User: What is the target, and where does the binder sit on it?

Expert: The target is a Streptomycetaceae protein, or possibly one domain of it, annotated as containing an IS204/IS1001/IS1096/IS1165 transposase zinc-finger domain. The site is a largely hydrophobic surface formed by its N-terminal helix, neighbouring strands and a loop.

User: Here is the target sequence: MRFTTVLKSLVGCEQAVPEDAWFDEEAQVMVVAVRPRSRARRRCGICRSRCPRFDAGAGRRRWRHLDAVGLQLFLEADAPRVSCERHGVVVAAVPWARLRFPRGAEGCRT

And here is the starting design, a 75-residue minibinder: HSERQRKFILEFSRYMLEILKERAEKGKSKELEEIVKIFESLEKELMELAEKDPEKFLKIFNKMLKIYIKVMKSQ

Predicted starting complex, target first:
Amino acid sequence: MRFTTVLKSLVGCEQAVPEDAWFDEEAQVMVVAVRPRSRARRRCGICRSRCPRFDAGAGRRRWRHLDAVGLQLFLEADAPRVSCERHGVVVAAVPWARLRFPRGAEGCRT
Amino acid sequence: HSERQRKFILEFSRYMLEILKERAEKGKSKELEEIVKIFESLEKELMELAEKDPEKFLKIFNKMLKIYIKVMKSQ
């Protein structure tokens, strides 16, 4: 059993592949590094249409992931930009981004 | 196992135990009290195995994590 296999339960998003995890001493948060599976890559962050990659964007970004009392867990990944025919250059969609609607969902889109 | 991965596991397990204790005390739940006792035993075993048996170390953490996630989702 590998460490990344154990992390799958924590990430809970099929389209997010865990790569590593650590405790960020400065931020006092738990961090899990992930990458999207290939079929979730290179999609417009607005309309989710597949589009070509534009650049690496602003580098890595963190998304708050678990909503447990007192738990500060983040997913960390690259945040590249894509060139969408409708929306221009935008940050690519990620499969673990939370929906803003109050449905009880915890923010994974597959 | 890297030392960083072991530190993550130990810190996360301690954190899970702290949250479970707080919820058991607040909610006065016998089920949570029993889960806390299980976690205390598993944490002790986890600390004993940290560098001695990496495979069992990971299996124990995985067990704790799955129980924790199930408990937190039921709240």
């Amino acid at each position: 059993m590998r460490f990344t296999t154990v992390l799958k339960s924590l990430v809970g998003c099929e389209q997010a592949v865990p790569e590593d995890a650590w405790f960020d001493e400065e931020a006092q948060v738990m961090v899990v590094a992930v990458r999207p599976r290939s079929r979730a890559r290179r999609r417009c962050g607005i309309c989710r249409s597949r589009c070509p990659r534009f650049d690496a964007g602003a580098g890595r970004r963190r998304w708050r992931h678990l909503d447990a009392v007192g738990l500060q867990l983040f997913l960390e990944a690259d945040a590249p930009r894509v060139s969408c025919e409708r929306h221009g250059v935008v940050v690519a969609a990620v499969p673990w981004a939370r929906l803003r609607f109050p449905r009880g969902a915890e923010g994974c889109r597959t | 196992h890297s030392e960083r991965q072991r530190k993550f596991i130990l810190e996360f397990s301690r954190y899970m135990l702290e949250i479970l204790k707080e919820r058991a005390e607040k909610g006065k739940s016998k089920e949570l009290e029993e889960i806390v006792k299980i976690f205390e035993s598993l944490e002790k075993e986890l600390m004993e195995l940290a560098e001695k048996d990496p495979e069992k170390f990971l299996k124990i953490f995985n067990k704790m994590l799955k129980i924790y996630i199930k408990v937190m989702k039921s709240q």

How do they meet?

Expert: Binder helix 1 lies across the target's F3, L10, W22, M30 and L71, with salt bridges to D20 and E25. Binder helix 3 follows the target's N-terminal stretch from M1 to L10. All structures and outcomes here are model predictions, untested by experiment.

User: The starting design is the current lead. Its Q5, in helix 1, rests against the target's F3. Does Q5L make the binder stick better?

Expert: No, predicted binding is worse, and the model finds no reliable placement for this variant. Leucine might seem a natural partner for phenylalanine, but the target's acidic D20 is also nearby, so glutamine's polar tip may matter.

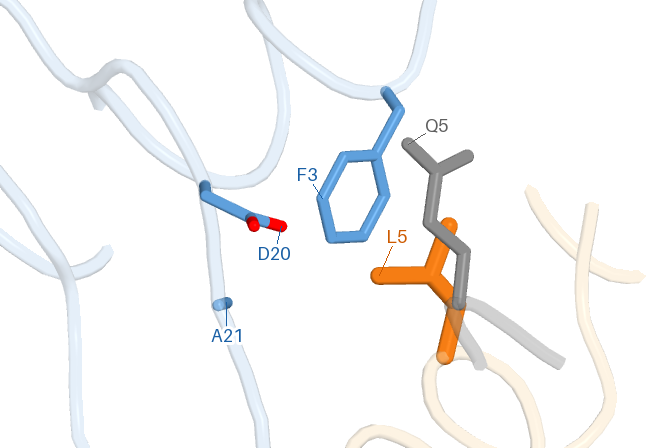
Q5L near the target's F3, D20 and A21, with the old side chain gray, the new one orange and target residues blue. In every panel, a dashed line is a polar contact in that particular model; the description keeps to bonds found in a majority of the models.

User: In helix 1, F12 contacts the target's L10, M30 and L71, and Y15 also meets L71. Predict the effect of F12E with Y15M on complex formation.

Expert: It is predicted to be about unaffected, so the current lead stays. Binder E12 keeps only the target's M30, while M15 still reaches L71. Elsewhere, binder Y68 and M72 pick up the target's L71 and V69, which may offset the loss of the aromatic rings.

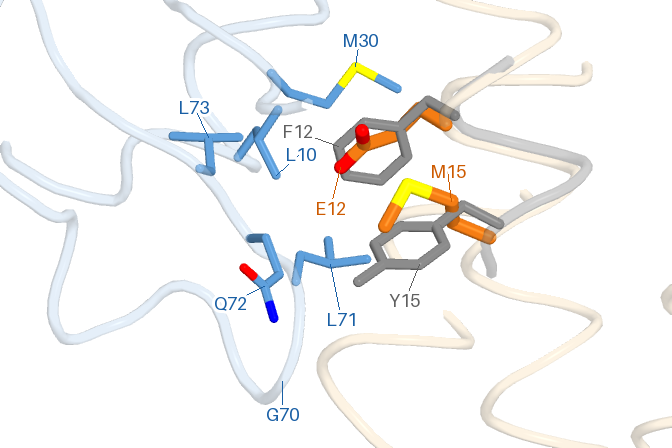
F12E and Y15M beside the target's L10, M30 and L71.

User: F61, in helix 3, leans on the target's V6. I suggest that F61Y would impair recognition. True?

Expert: True, predicted recognition is impaired, and the binding arrangement becomes uncertain. Tyrosine adds only a hydroxyl, which may be hard to accommodate in a nonpolar spot without a hydrogen-bond partner.

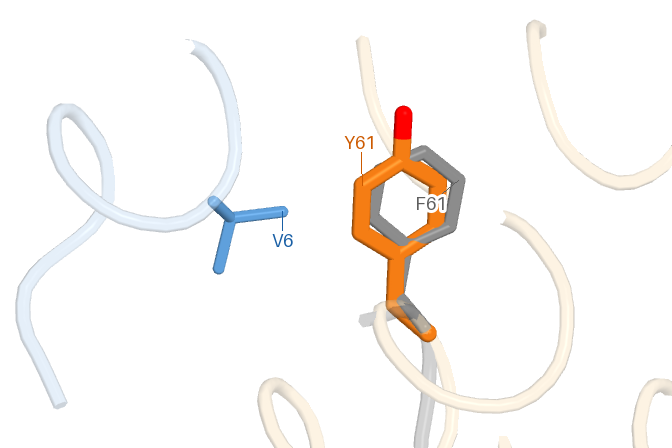
F61Y beside the target's V6.

User: Q5 touches the target's F3, and L58 in helix 3 touches R2, F3 and V6. Does Q5M with L58M improve binding?

Expert: No, binding is expected to worsen, and no dependable complex emerges. Both mutations put flexible methionines around the target's F3, and one again removes glutamine's amide. Either could be responsible.

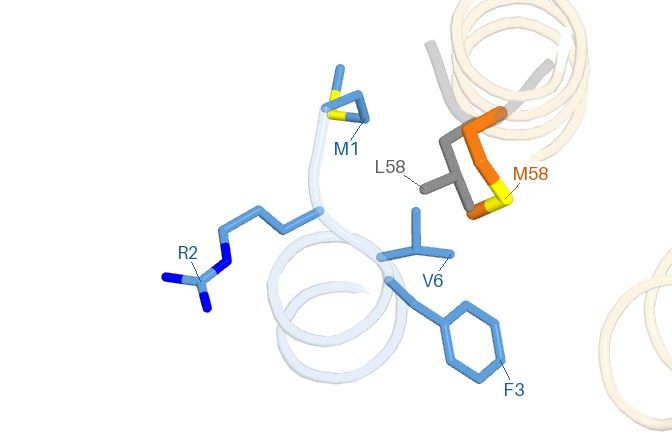
L58M among the target's M1, R2, F3 and V6.

User: Y15 lies against the target's L71, while E55 in helix 3 has no lasting contact with the target. What do Y15N and E55D together do to complex formation?

Expert: Complex formation is predicted to be favoured, and this variant becomes the current lead. Binder N15 now meets the target's V69, and D55 hydrogen-bonds to the backbone of its M1. The shorter acid may be better placed to hold the target's chain end, though the two mutations' contributions cannot be separated.

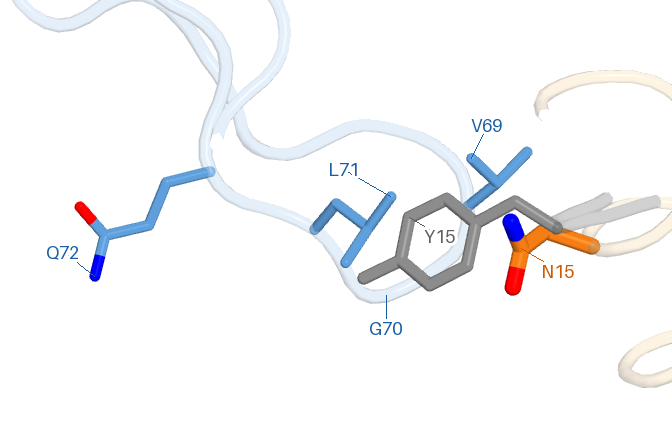
Y15N beside the target's V69, G70 and L71.

User: In the current lead, L65 of helix 3 only grazes the target's V6 and S9. Would it be true to say L65I impairs recognition?

Expert: Yes, predicted recognition is severely impaired, with no trustworthy placement of the binder. Such light contacts do not explain so large a loss. Isoleucine branches close to the backbone, which might disturb the helix or its fit within the binder.

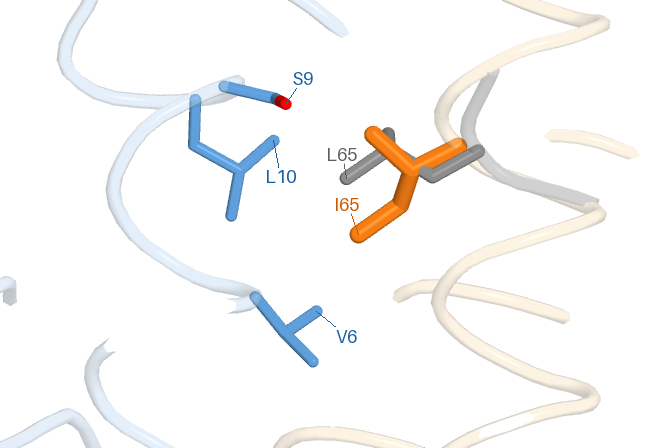
L65I near the target's V6, S9 and L10.

User: F8, in helix 1, nestles among the target's F3, L7, L10, A21, W22 and M30, and D55 bonds to the backbone of M1. Does F8L with D55S give a tighter binder?

Expert: No, predicted binding is far worse, and the model cannot settle on a complex. Leucine probably underfills the ring's pocket, and serine may not preserve the hydrogen bond. The loss cannot be assigned to either alone.

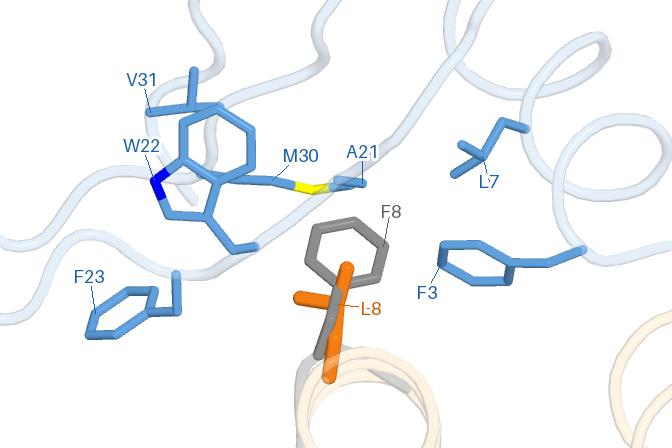
F8L among the target's F3, L7, A21, W22 and M30.

User: In helix 3, L58 contacts the target's M1, R2 and F3, and I69 contacts S9. What is the outlook for the complex with L58I and I69V?

Expert: Its formation is predicted to be disfavoured. Binder I58 keeps the target's M1 and F3 but loses R2, and V69 no longer holds on to S9. Both side chains stay hydrophobic, so shape or reach is the likely problem, at one position or both.

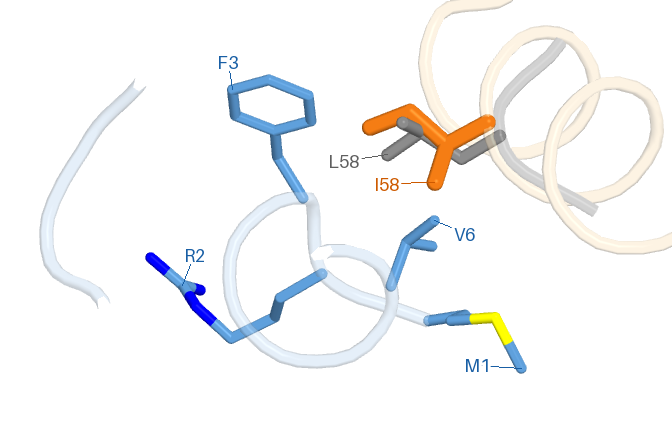
L58I beside the target's M1, R2, F3 and V6.

User: N62, in helix 3, sits against the target's M1 and V6. True or false: N62I would impair recognition.

Expert: True, predicted recognition falls sharply, and the binder's position is left unresolved. Nonpolar neighbours do not guarantee that a hydrophobic replacement fits. Asparagine's compact, polar shape may suit this spot beside the target's N-terminus better than a branched hydrocarbon.

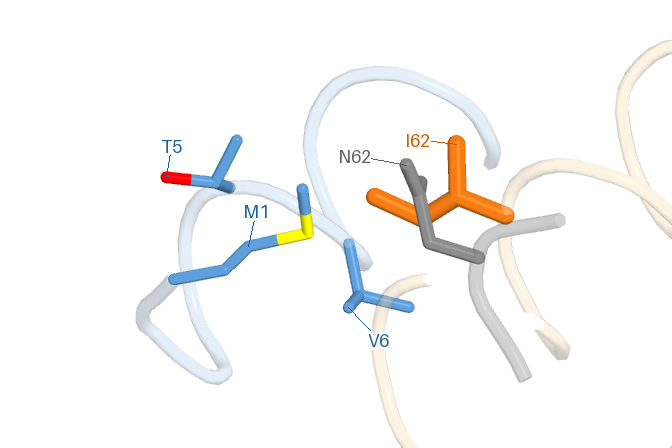
N62I near the target's M1, T5 and V6.

User: F8 occupies the pocket lined by the target's F3, L7, L10, A21, W22 and M30. Does F8R alone help the binder stick?

Expert: No, it is predicted to bind far less well, with no convincing docked arrangement. Burying a charge among these side chains is probably costly. This fits the variant containing F8L in suggesting that the pocket prefers a large nonpolar ring.

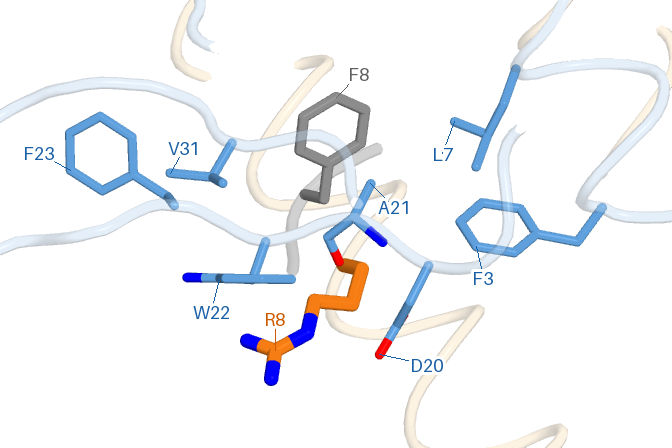
F8R among the target's F3, L7, D20, A21 and W22.

User: In the current lead, Q5 touches the target's F3 and hydrogen-bonds to D20, while F12 contacts L10, M30, A68 and V69. Predict how Q5N with F12W affects complex formation.

Expert: It is predicted to be strongly disfavoured, and the model offers no credible structure of the pair. Asparagine may be too short to reach the target's D20, and tryptophan may crowd its neighbours. Every variant replacing binder Q5 has fared worse, but the blame here could lie with either mutation.

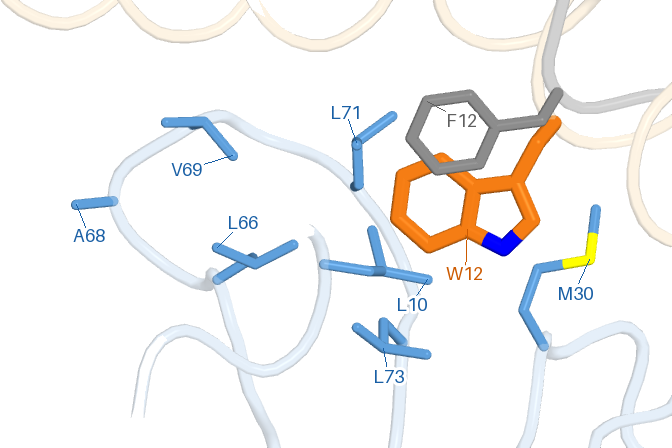
F12W among the target's L10, M30, A68, V69 and L71.

User: I69, near the end of helix 3, touches the target's S9. My claim is that I69T would impair recognition. Is it true?

Expert: Not true, predicted recognition stays about steady, and the current lead is kept. Binder T69 has no persistent contact with the target, so the contact with S9 seems to contribute little.

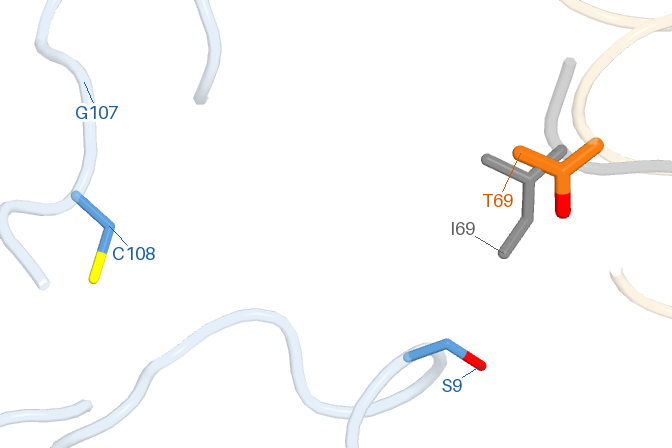
I69T near the target's S9, G107 and C108.

User: Starting again from I69 against the target's S9, does I69L improve binding?

Expert: No, predicted binding stays roughly where it was, and the mutation is not carried forward. Leucine just brushes the target's S9. This position appears tolerant, which hints that L58I mattered more than I69V in their shared variant, although neither was tried alone.

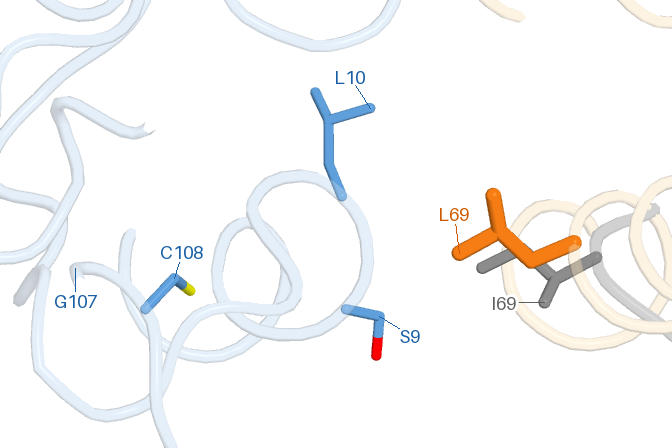
I69L near the target's S9, L10, G107 and C108.

User: In helix 1, R4 forms a salt bridge with the target's D20 and lies against W22, and K7 forms one with E25. How does the complex fare with R4Y and K7N?

Expert: Its formation is predicted to be heavily disfavoured, with no well-defined binding mode. The mutations remove the positive charges facing the target's acids, a plausible cause, though this variant does not show which matters more.

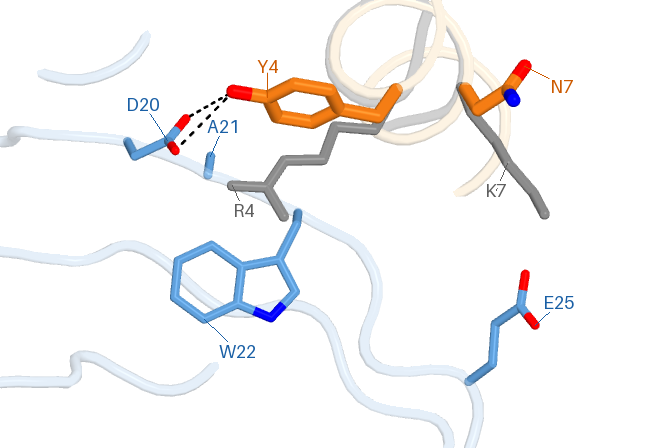
R4Y and K7N beside the target's D20, W22 and E25.

User: E11, in helix 1, makes only glancing contact with the target's F23. Is it true that E11M would impair recognition?

Expert: Not true, predicted recognition improves greatly, and this variant becomes the current lead. Binder M11 settles against the target's F23, M30 and L71. A flexible nonpolar side chain probably covers this hydrophobic patch where a charged carboxylate was poorly suited, and here a single mutation accounts for the gain.

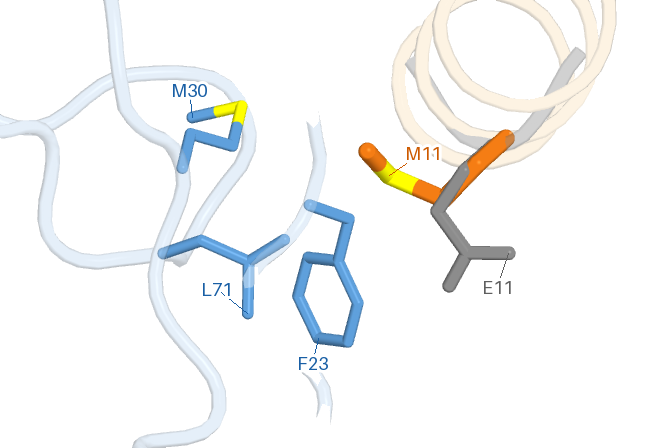
E11M beside the target's F23, M30 and L71.

User: N15 touches the target's V69, and K73 in helix 3 makes no consistent contact with the target. Does N15K with K73R make the binder stick better?

Expert: Yes, predicted binding improves, and both mutations join the current lead. Binder K15 still touches the target's V69, and R73 remains without a regular partner, so the contacts do not explain the gain. Lysine favours helices more than asparagine does, which might help, but neither mutation is isolated.

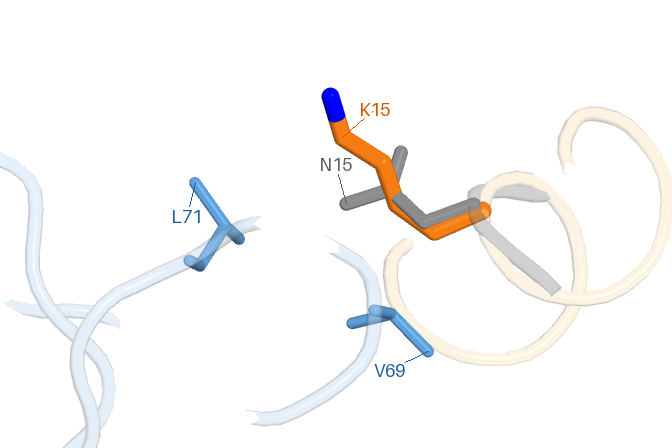
N15K near the target's V69 and L71.

User: In the current lead, L65 now rests against the target's S9. Predict the effect of L65I on complex formation in this setting.

Expert: Complex formation is again predicted to be disfavoured, though less severely than before. Binder I65 only skims the target's V6 and S9, and binder I69 loses its contact with S9. The altered branching may shift how this end of helix 3 sits.

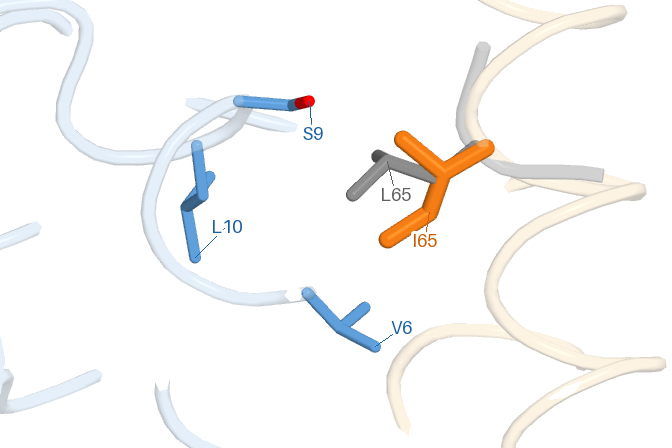
L65I beside the target's V6, S9 and L10.

User: With the same L65 against the target's S9, would L65M impair recognition?

Expert: Yes, predicted recognition is greatly impaired. Binder M65 keeps no stable contact with the target, and I69 again parts from the target's S9. Methionine is unbranched and suits helices, so branching alone cannot explain this position. Leucine's particular shape seems to be what seats the helix.

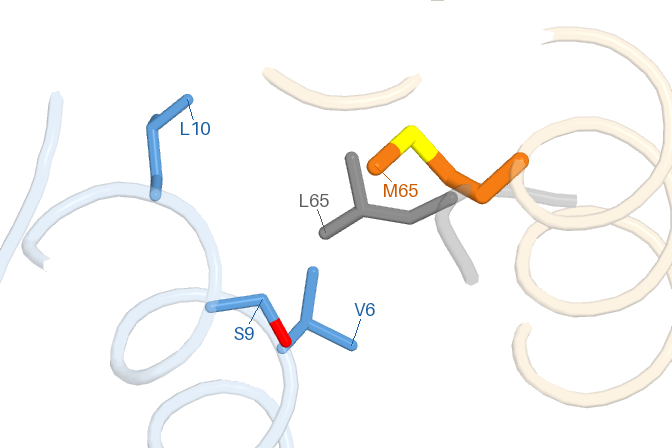
L65M near the target's V6, S9 and L10.

User: Which design comes out best overall?

Expert: The one carrying E11M, Y15K (by way of asparagine), E55D and K73R. It is predicted to bind far better than the starting design, and its interface is modelled with confidence.

Its sequence is: HSERQRKFILMFSRKMLEILKERAEKGKSKELEEIVKIFESLEKELMELAEKDPDKFLKIFNKMLKIYIKVMRSQ

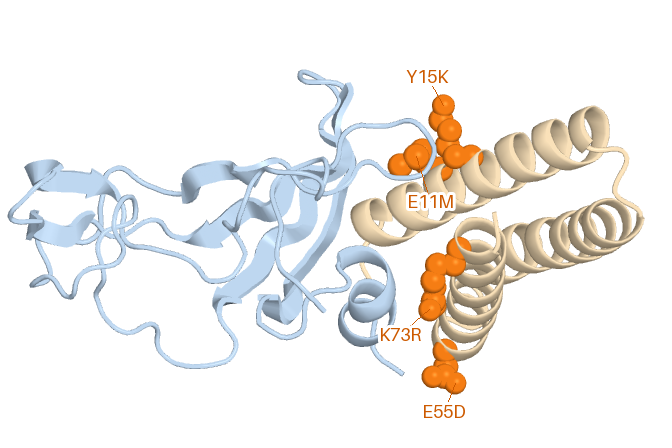
The whole final complex, with the target pale blue, the binder pale orange and side chains that differ from the start as orange spheres.

User: So what does this target want from a binder?

Expert: The predictions favor a hydrophobic centre on binder helix 1: phenylalanine at 8 in the pocket around the target's F3, W22 and M30, and methionine at 11 over F23, M30 and L71. The best design also keeps F12 beside the target's L10 and M30, although a variant replacing it held steady. At the rim, the predictions favor binder R4 and Q5 facing the target's D20, and lysine at 15 beside its V69. Binder K7's salt bridge is absent from the final model, so its role is less certain.

Along helix 3, they favor aspartate at 55 for the target's M1 backbone, leucine at 58 by F3, phenylalanine at 61 and asparagine at 62 by V6, and leucine at 65 by S9. Binder position 69 is forgiving. The support for binder positions 4, 15, 55 and 58 comes only from paired mutations.

The predictions argue against charge at binder positions 8 or 11, removing both positive charges at 4 and 7, adding a hydroxyl at 61, and swapping Q5 or N62 for branched hydrophobic residues. Even conservative replacements at 65 fare poorly, so shape appears to matter here as much as hydrophobicity.